# Designing a minibinder against an Elsinoaceae major facilitator superfamily domain-containing protein

Target sequence: MPSLVQNALLLESLGNILGGLSFLLTPRLTLSLLVRDPSALNPLSLTLWQMLGGITLALTVPLLAAYSDTPTGEAQRRSAYVTLGMGEGVIVPLLLAGWVKGSSPFGEGMVFGGSAVLAGAAAWRVWCLVVRPEVMAVDGGRKGQ

Starting binder: SSLEKILLKLIGAQLQQLEINGLLVKYYVTKGEVEEDGDEEGEEEVEELREQPIKSFSDFFSFNFEFFKEILD

The two are predicted to dock like this:
């Protein structure tokens, strides 16, 4: 039976795959939903968005590797969660600061919805890494059984 | 424009995340193997490997906070 973290890794991988593909294959549609003024999009912004989609898919590779219930997979779980938590720690303040200054190109849904989702993910990662580190271990931390 | 600058920054940050993840995985795997073997030469290698992700982590936050200050200004 997969552990709690294994299930979370699979769910996140699926979301990243669907998200990354959507950025790559339908960049105008997906970016238009997030920005304040969709008519201001241009070939450069769409291309940069597609590049982010590609990198999102690349970042999914560590998540899939972390699913393995081996010592190497355990190392990958810790590495992936630290790394992704760092990214969320940058993106959330960026979204909120831009909104506060009135300079954000993103709409309210992206700013507050995006921040909430990313902050929730960061909280989950901190909980797994610091509060209950045993959930990251092989067999979900069932040591000495 | 503001959007393109933010998108470029996010691309850079995500590429740094890929690099840092690779360095951390290498560190954790090598550390586990060395601790099991008790090899003193391996312990020096682990210390060298440890330094790389710590430096990259510091660079990541320094660069990103400078960019945040530019946006807020």
């Amino acid at each position: 039976m997969p552990s709690l973290v294994q299930n979370a890794l699979l769910l996140e991988s699926l979301g990243n795959i669907l998200g990354g593909l959507s950025f790559l294959l339908t960049p105008r549609l997906t970016l238009s939903l997030l920005v304040r003024d969709p008519s201001a999009l241009n070939p450069l912004s769409l291309t940069l968005w597609q590049m982010l989609g590609g990198i999102t898919l690349a970042l999914t590779v560590p998540l899939l590797a972390a699913y393995s219930d081996t010592p190497t997979g355990e190392a990958q779980r810790r590495s992936a969660y630290v790394t992704l938590g760092m990214g969320e720690g940058v993106i959330v303040p960026l979204l909120l600061a831009g909104w506060v200054k009135g300079s954000s190109p993103f709409g309210e849904g992206m700013v507050f919805g995006g921040s909430a989702v990313l902050a929730g993910a960061a909280a989950w990662r901190v909980w797994c890494l610091v509060v209950r580190p045993e959930v990251m271990a092989v067999d979900g931390g069932r040591k000495g059984q | 424009s503001s959007l393109e600058k933010i998108l470029l920054k996010l691309i850079g940050a995500q590429l740094q995340q890929l690099e840092i993840n690779g360095l951390l995985v290498k560190y954790y795997v090598t550390k586990g193997e060395v601790e099991e073997d008790g090899d003193e030469e391996g312990e020096e290698e682990v210390e060298e490997l440890r330094e790389q992700p710590i430096k990259s982590f510091s660079d990541f936050f320094s660069f990103n906070f400078e960019f945040f200050k530019e946006i807020l200004d």

All structures and binding effects described here are computed, not measured.

## Trial 1: Y28→F

Y28→F is predicted to leave binding essentially unchanged. In the binder's first helix, Y28 rests against the target's A75, R78 and S79, and phenylalanine does the same. The two side chains differ only by a hydroxyl, so the ring appears to be the useful part. The starting design remains the baseline, the best design so far, on which the next change is made.

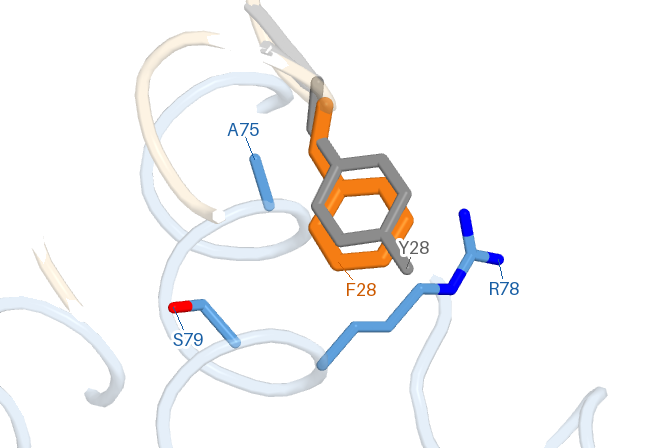
Y28→F beside the target's A75, R78 and S79, with the old side chain in gray, the new one in orange and target residues in blue. In every panel, a dashed line is a polar contact in that particular model; some don't hold up in repeat predictions, and the text doesn't count them.

## Trial 2: I6→F

I6→F is predicted to improve binding. Near the start of the first helix, I6 touches the target's loop residues P105 and F106. Phenylalanine gives up P105, keeps F106 and reaches L94 and L95 on a target helix. The larger ring probably fills this hydrophobic patch more fully. F6 joins the baseline.

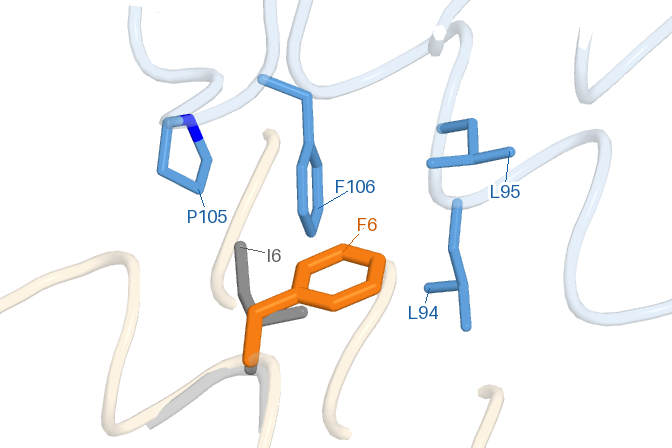
I6→F with the target's L94, L95, P105 and F106.

## Trial 3: I71→V

With I71→V, the prediction is for impaired binding. I71, late in the binder's second helix, lies against the target's L94 and A97. Valine is one carbon shorter and retains only A97, so the likely cost is lost hydrophobic contact. The baseline keeps I71.

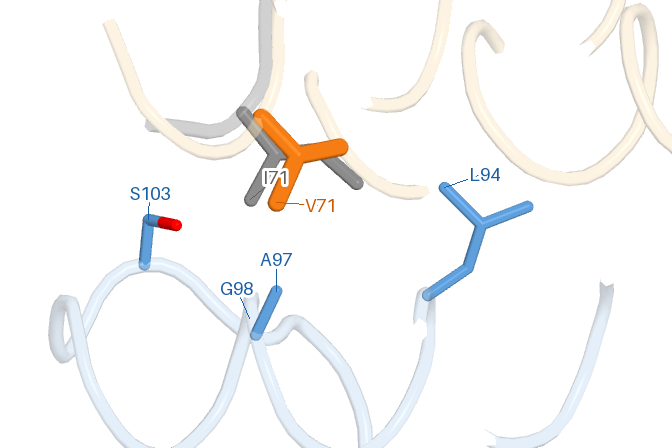
I71→V with the target's L94, A97, G98 and S103.

## Trial 4: A13→F

A13→F is predicted to impair binding severely. A13, in the first helix, has no persistent contact with the target, whereas phenylalanine meets the target's G87, V90 and I91. Meanwhile the binder's F60 loses its own contact with G87. The new ring may be crowding space that the second helix already uses: added contacts need not mean a better fit. A13 stays.

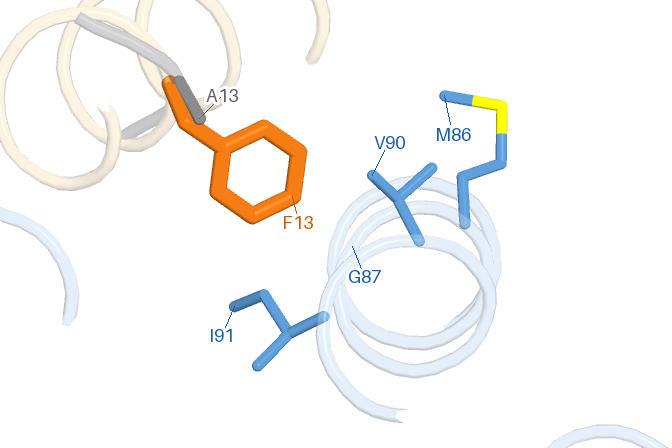
A13→F with the target's M86, G87, V90 and I91.

## Trial 5: V25→F

Binding is predicted to improve with V25→F. Farther along the first helix, V25 touches only the target's Q76. Phenylalanine extends across T72, A75 and Q76, and its backbone forms a hydrogen bond with S79. Nearby, the binder's N21 gains a hydrogen bond to the target's Q76, and the binder's V29 comes against A75. This surface seems to have room for a broad ring. The baseline now carries F6 and F25.

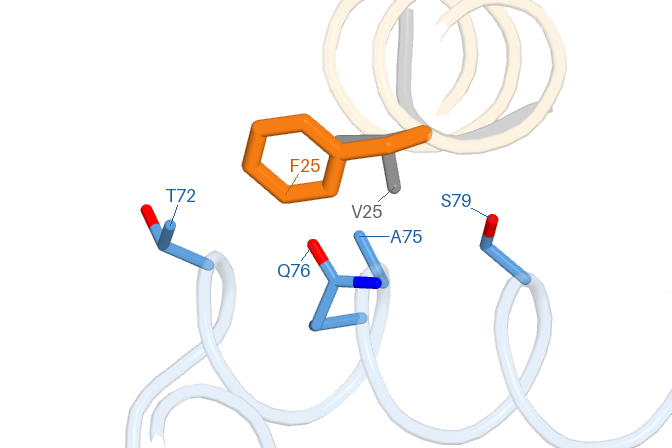
V25→F with the target's T72, A75, Q76 and S79.

## Trial 6: I11→V

I11→V makes little difference to predicted binding. I11 sits in the first helix against the target's L48, M51, L52 and I55, of which valine keeps M51 and L52. The binder's Q14 gains a hydrogen bond to the target's T56, which may help offset the thinner packing. The change is not carried forward.

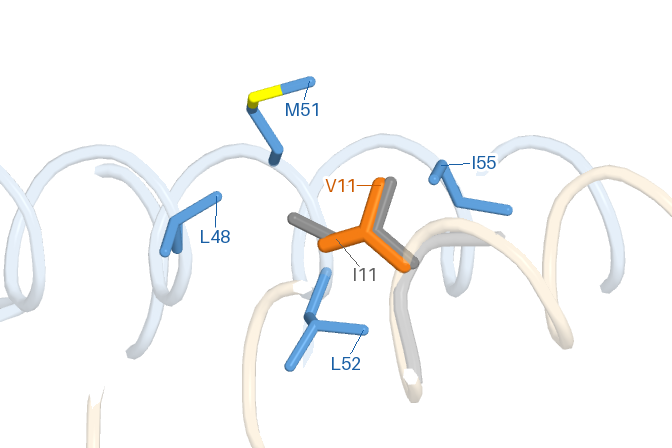
I11→V with the target's L48, M51, L52 and I55.

## Trial 7: A13→F

Made on the baseline that now includes F25, A13→F is again predicted to impair binding sharply. Where alanine has no lasting contact, the ring meets the target's G87 and I91, and this time the binder's F60 loses the target's M86. F60 is disturbed in both backgrounds, which supports the crowding interpretation. Alanine is retained.

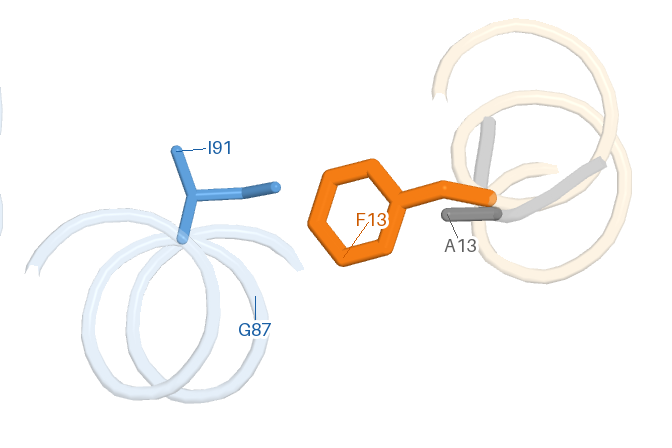
A13→F with the target's G87 and I91.

## Trial 8: L18→M

For L18→M, predicted binding stays about level. In the middle of the first helix, L18 contacts the target's I55, A58 and L59, while methionine touches only L59. A flexible side chain of similar size and hydrophobicity is apparently an adequate substitute. The baseline keeps L18.

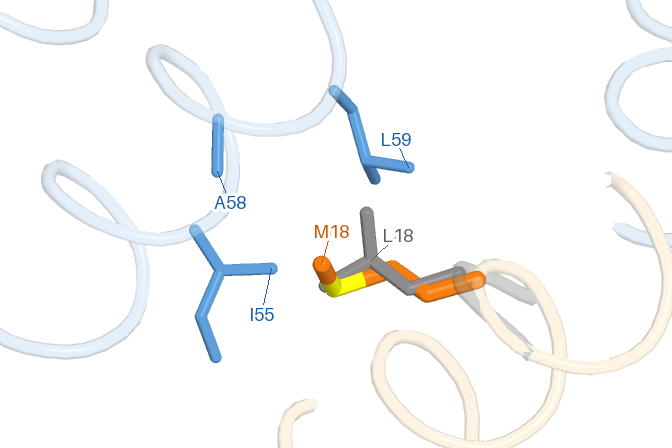
L18→M with the target's I55, A58 and L59.

## Trial 9: Q14→K + I71→V

Together, Q14→K + I71→V are predicted to impair binding. Lysine lies along the target's L52, I55 and L59 just as glutamine does, and both isoleucine and valine at position 71 touch the target's A97, so these contacts do not explain the decline. A charge among hydrophobic residues could be costly, but I71→V was unfavorable alone in trial 3 and may be sufficient here. Neither change is kept.

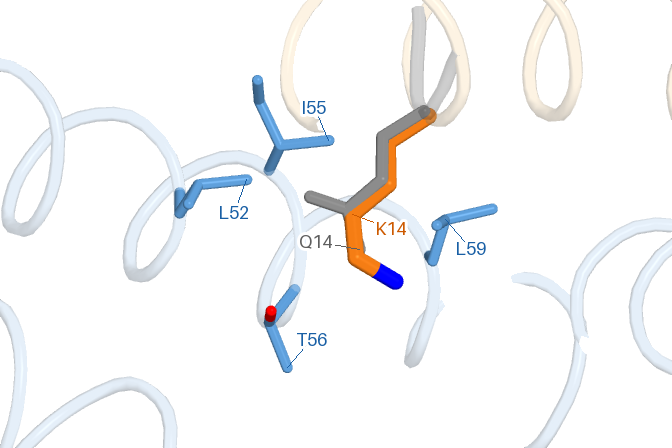
Q14→K with the target's L52, I55, T56 and L59.

## Trial 10: L3→Y + F61→M

L3→Y + F61→M is predicted to impair binding. At the tip of the first helix, L3 contacts the target's V35, S45, P105 and F106. Tyrosine leaves S45 and F106 for A40 and L41, and forms a hydrogen bond with the backbone of the target's D37. In the second helix, methionine preserves the contact of F61 with the target's V90.

The binder's E4, F6 and L7 each lose some packing, which suggests a disturbed start to the first helix, although the effects of the two changes cannot be separated. The baseline stands.

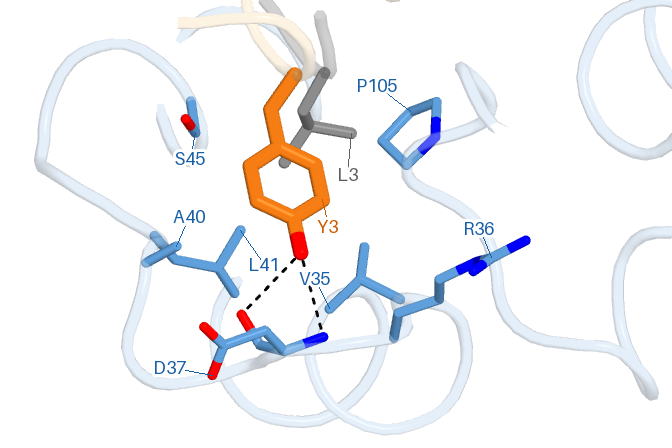
L3→Y with the target's V35, R36, D37, A40, L41, S45 and P105.

## Trial 11: I71→R

A large impairment of binding is predicted for I71→R. Arginine abandons isoleucine's contact with the target's A97 and forms hydrogen bonds with the side chain and backbone of the target's S103. The binder's F6 also loses L94, and its L72 stops packing against K101. The new polar bonds probably cannot repay the lost packing. Taken with the valine result, this suggests that position 71 needs a sufficiently large hydrophobic side chain. I71 stays.

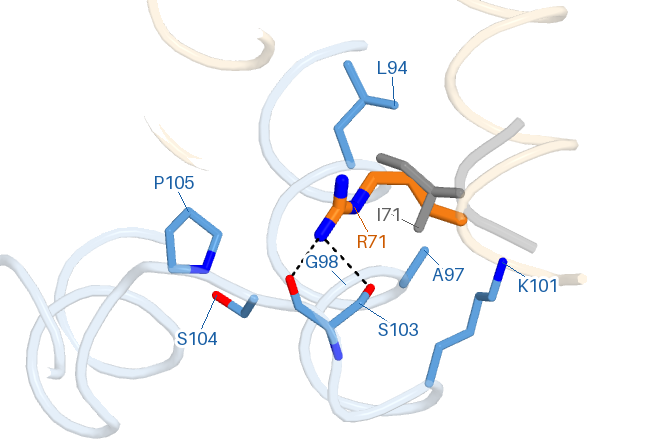
I71→R with the target's L94, A97, G98, K101, S103, S104 and P105.

## Trial 12: L24→N

L24→N is predicted to impair binding greatly. In the first helix, L24 lies against the target's S79 and V82. The variant cannot be placed reliably on the target, so its contacts are unknown. Asparagine is polar and a poorer helix former than leucine, and either property could be responsible. The change is dropped.

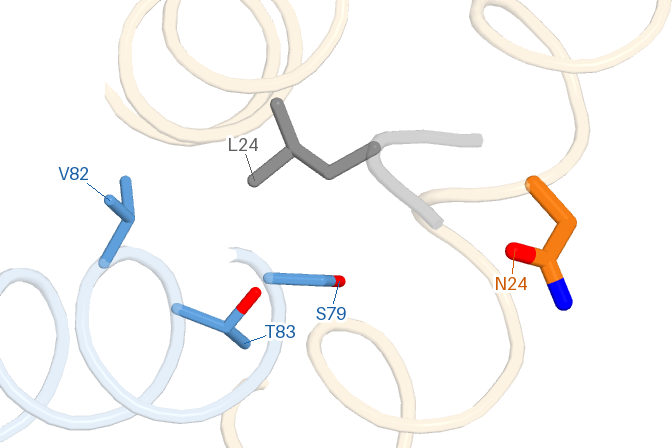
L24→N, overlaid on the baseline's pose, with the target's S79, V82 and T83.

## Trial 13: L7→S + F67→M

The pair L7→S + F67→M is predicted to impair binding. L7, in the first helix, nestles among the target's S45, L48, W49 and L52. Serine keeps L48 and W49 and adds a hydrogen bond to W49, but no longer reaches the others. In the second helix, methionine touches the target's L94 as F67 does. A small polar residue in a largely hydrophobic site is a plausible cause, though neither change is tested alone. Both are discarded.

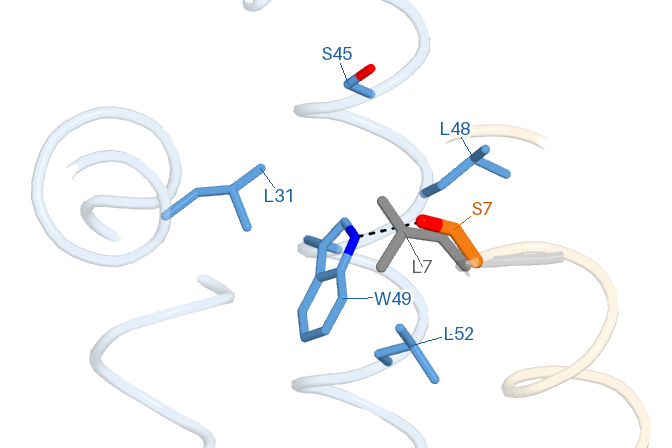
L7→S with the target's L31, S45, L48, W49 and L52.

## Trial 14: Q14→Y

Q14→Y has no clear effect on predicted binding. Tyrosine keeps glutamine's contacts with the target's L52, I55 and L59 and adds I91. However, the binder's Q17 loses its hydrogen bond to the backbone of the target's T83, so gain and loss may cancel. The site tolerates a ring, but the baseline retains Q14.

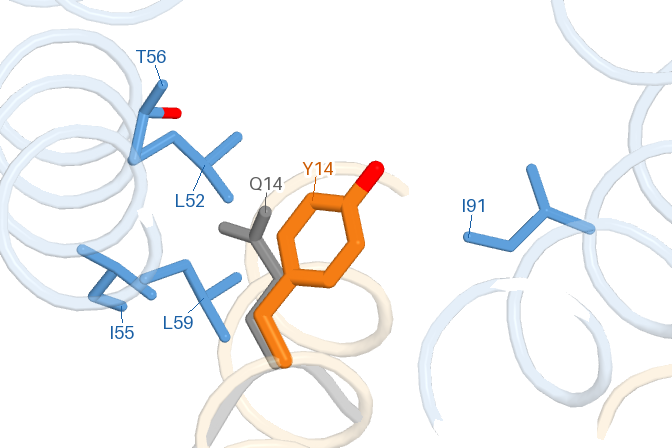
Q14→Y with the target's L52, I55, T56, L59 and I91.

## Trial 15: L72→V + D73→W

L72→V + D73→W is predicted to impair binding substantially. At the end of the second helix, L72 leans on the target's K101 and forms a hydrogen bond to it through its own backbone. Valine only grazes A97 and K101. The terminal D73 just brushes K101, and tryptophan finds no stable partner. The binder's F68 also loses the target's P93. This end of the binder seems to loosen, through either change or both, and the baseline is unchanged.

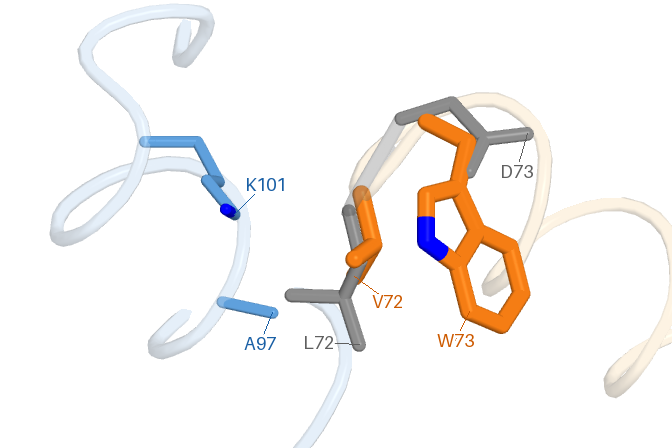
L72→V + D73→W with the target's A97 and K101.

## Trial 16: Y28→D

Y28→D is predicted to impair binding heavily. Aspartate forms a salt bridge with the target's R78, but gives up the ring's packing against A75, R78 and S79. The hydrogen bonds of the binder's N21 also rearrange, and its bond to the backbone of the target's A80 disappears. Since phenylalanine is tolerated here, broad packing seems to be worth more than a charge pair. Y28 stays.

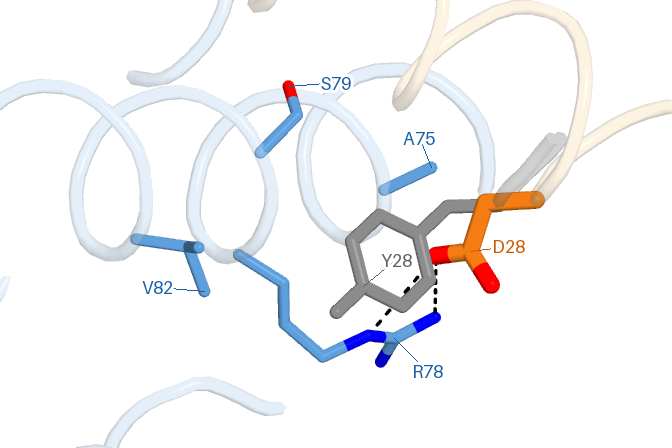
Y28→D with the target's A75, R78, S79 and V82.

## Trial 17: L10→R + Y28→L

Predicted binding is badly impaired by L10→R + Y28→L. In the baseline, L10 of the first helix contacts the target's L52 and I91, and Y28 covers A75, R78 and S79. No dependable model of the variant complex emerges. A charge between hydrophobic residues and the loss of the ring are both plausible liabilities, but their shares cannot be assigned. Neither change is adopted.

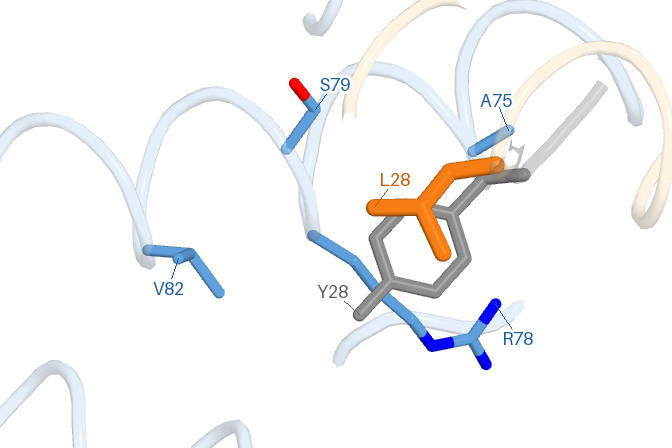
Y28→L with the target's A75, R78, S79 and V82.

## Trial 18: L8→Q + F57→M

L8→Q + F57→M is predicted to improve binding. In the first helix, glutamine touches the target's L48 as L8 does, and in the second, methionine touches the target's M86 as F57 does. With the same partners before and after, the contacts offer no explanation, and neither change can be credited alone. Both enter the baseline, alongside F6 and F25.

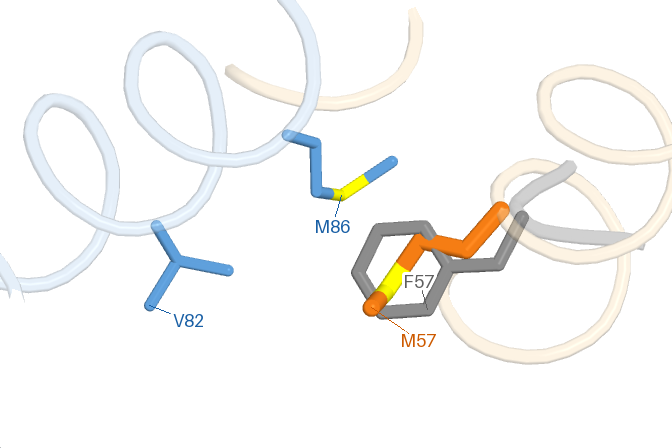
F57→M with the target's V82 and M86.

## Trial 19: E4→K

For E4→K, the prediction is severely impaired binding. Early in the first helix, E4 forms a hydrogen bond with the target's N42 and lies against L44, S45 and L48. The lysine variant has no trustworthy bound arrangement. Lysine cannot accept a hydrogen bond as glutamate can, and a positive charge is less favorable at a helix's N-terminal end, so either effect may contribute. E4 is kept.

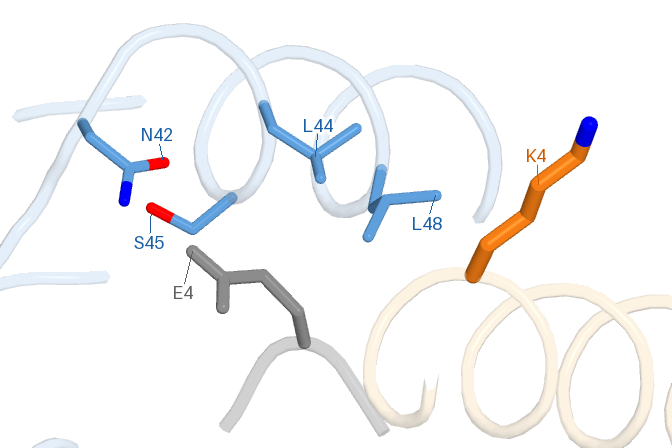
E4→K, overlaid on the baseline's pose, with the target's N42, L44, S45 and L48.

## The final design

The best design is the baseline from trial 18, carrying I6→F + L8→Q + V25→F + F57→M. It is predicted to bind far better than the starting design, and its interface is modelled with confidence.

Final binder: SSLEKFLQKLIGAQLQQLEINGLLFKYYVTKGEVEEDGDEEGEEEVEELREQPIKSMSDFFSFNFEFFKEILD

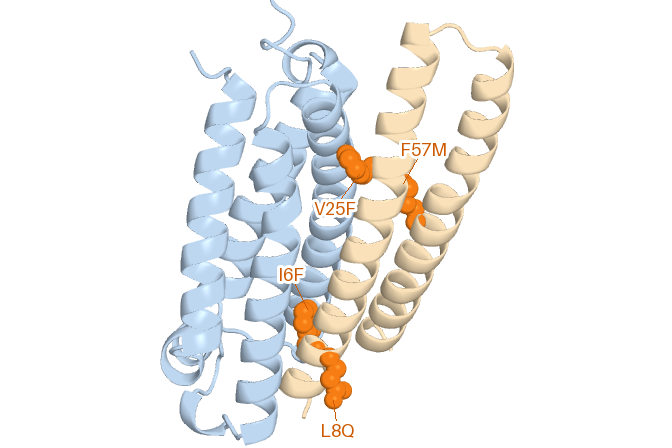
The final complex, with the target in pale blue, the binder in pale orange and side chains that differ from the start as orange spheres.

## What this target wants from a binder

The predictions favor a largely hydrophobic face spread over two helices. On the first, the binder's L3, L7, L10, I11 and L18 cover a strip that runs from the target's V35 through L48 and L52 to L59. On the second, the binder's F60, F61, F67, F68 and I71 follow the target from M86 to A97, and L72 meets K101.

Aromatic rings are favored at binder position 6, against the target's L94, L95 and F106, and at positions 25 and 28, around the target's A75. Leucine is preferred to asparagine at 24, and isoleucine to valine or arginine at 71. The modelled polar anchors are the binder's E4, bonded to the target's N42, and its Q17 and N21, bonded within the stretch from Q76 to T83. Valine at 11, tyrosine at 14 and methionine at 18 are each tolerated, while Q8 and M57 are supported only as a pair.

The predictions argue against a bulky ring at position 13, against lysine at position 4, and against trading hydrophobic packing for a hydrogen bond or salt bridge at 28 or 71.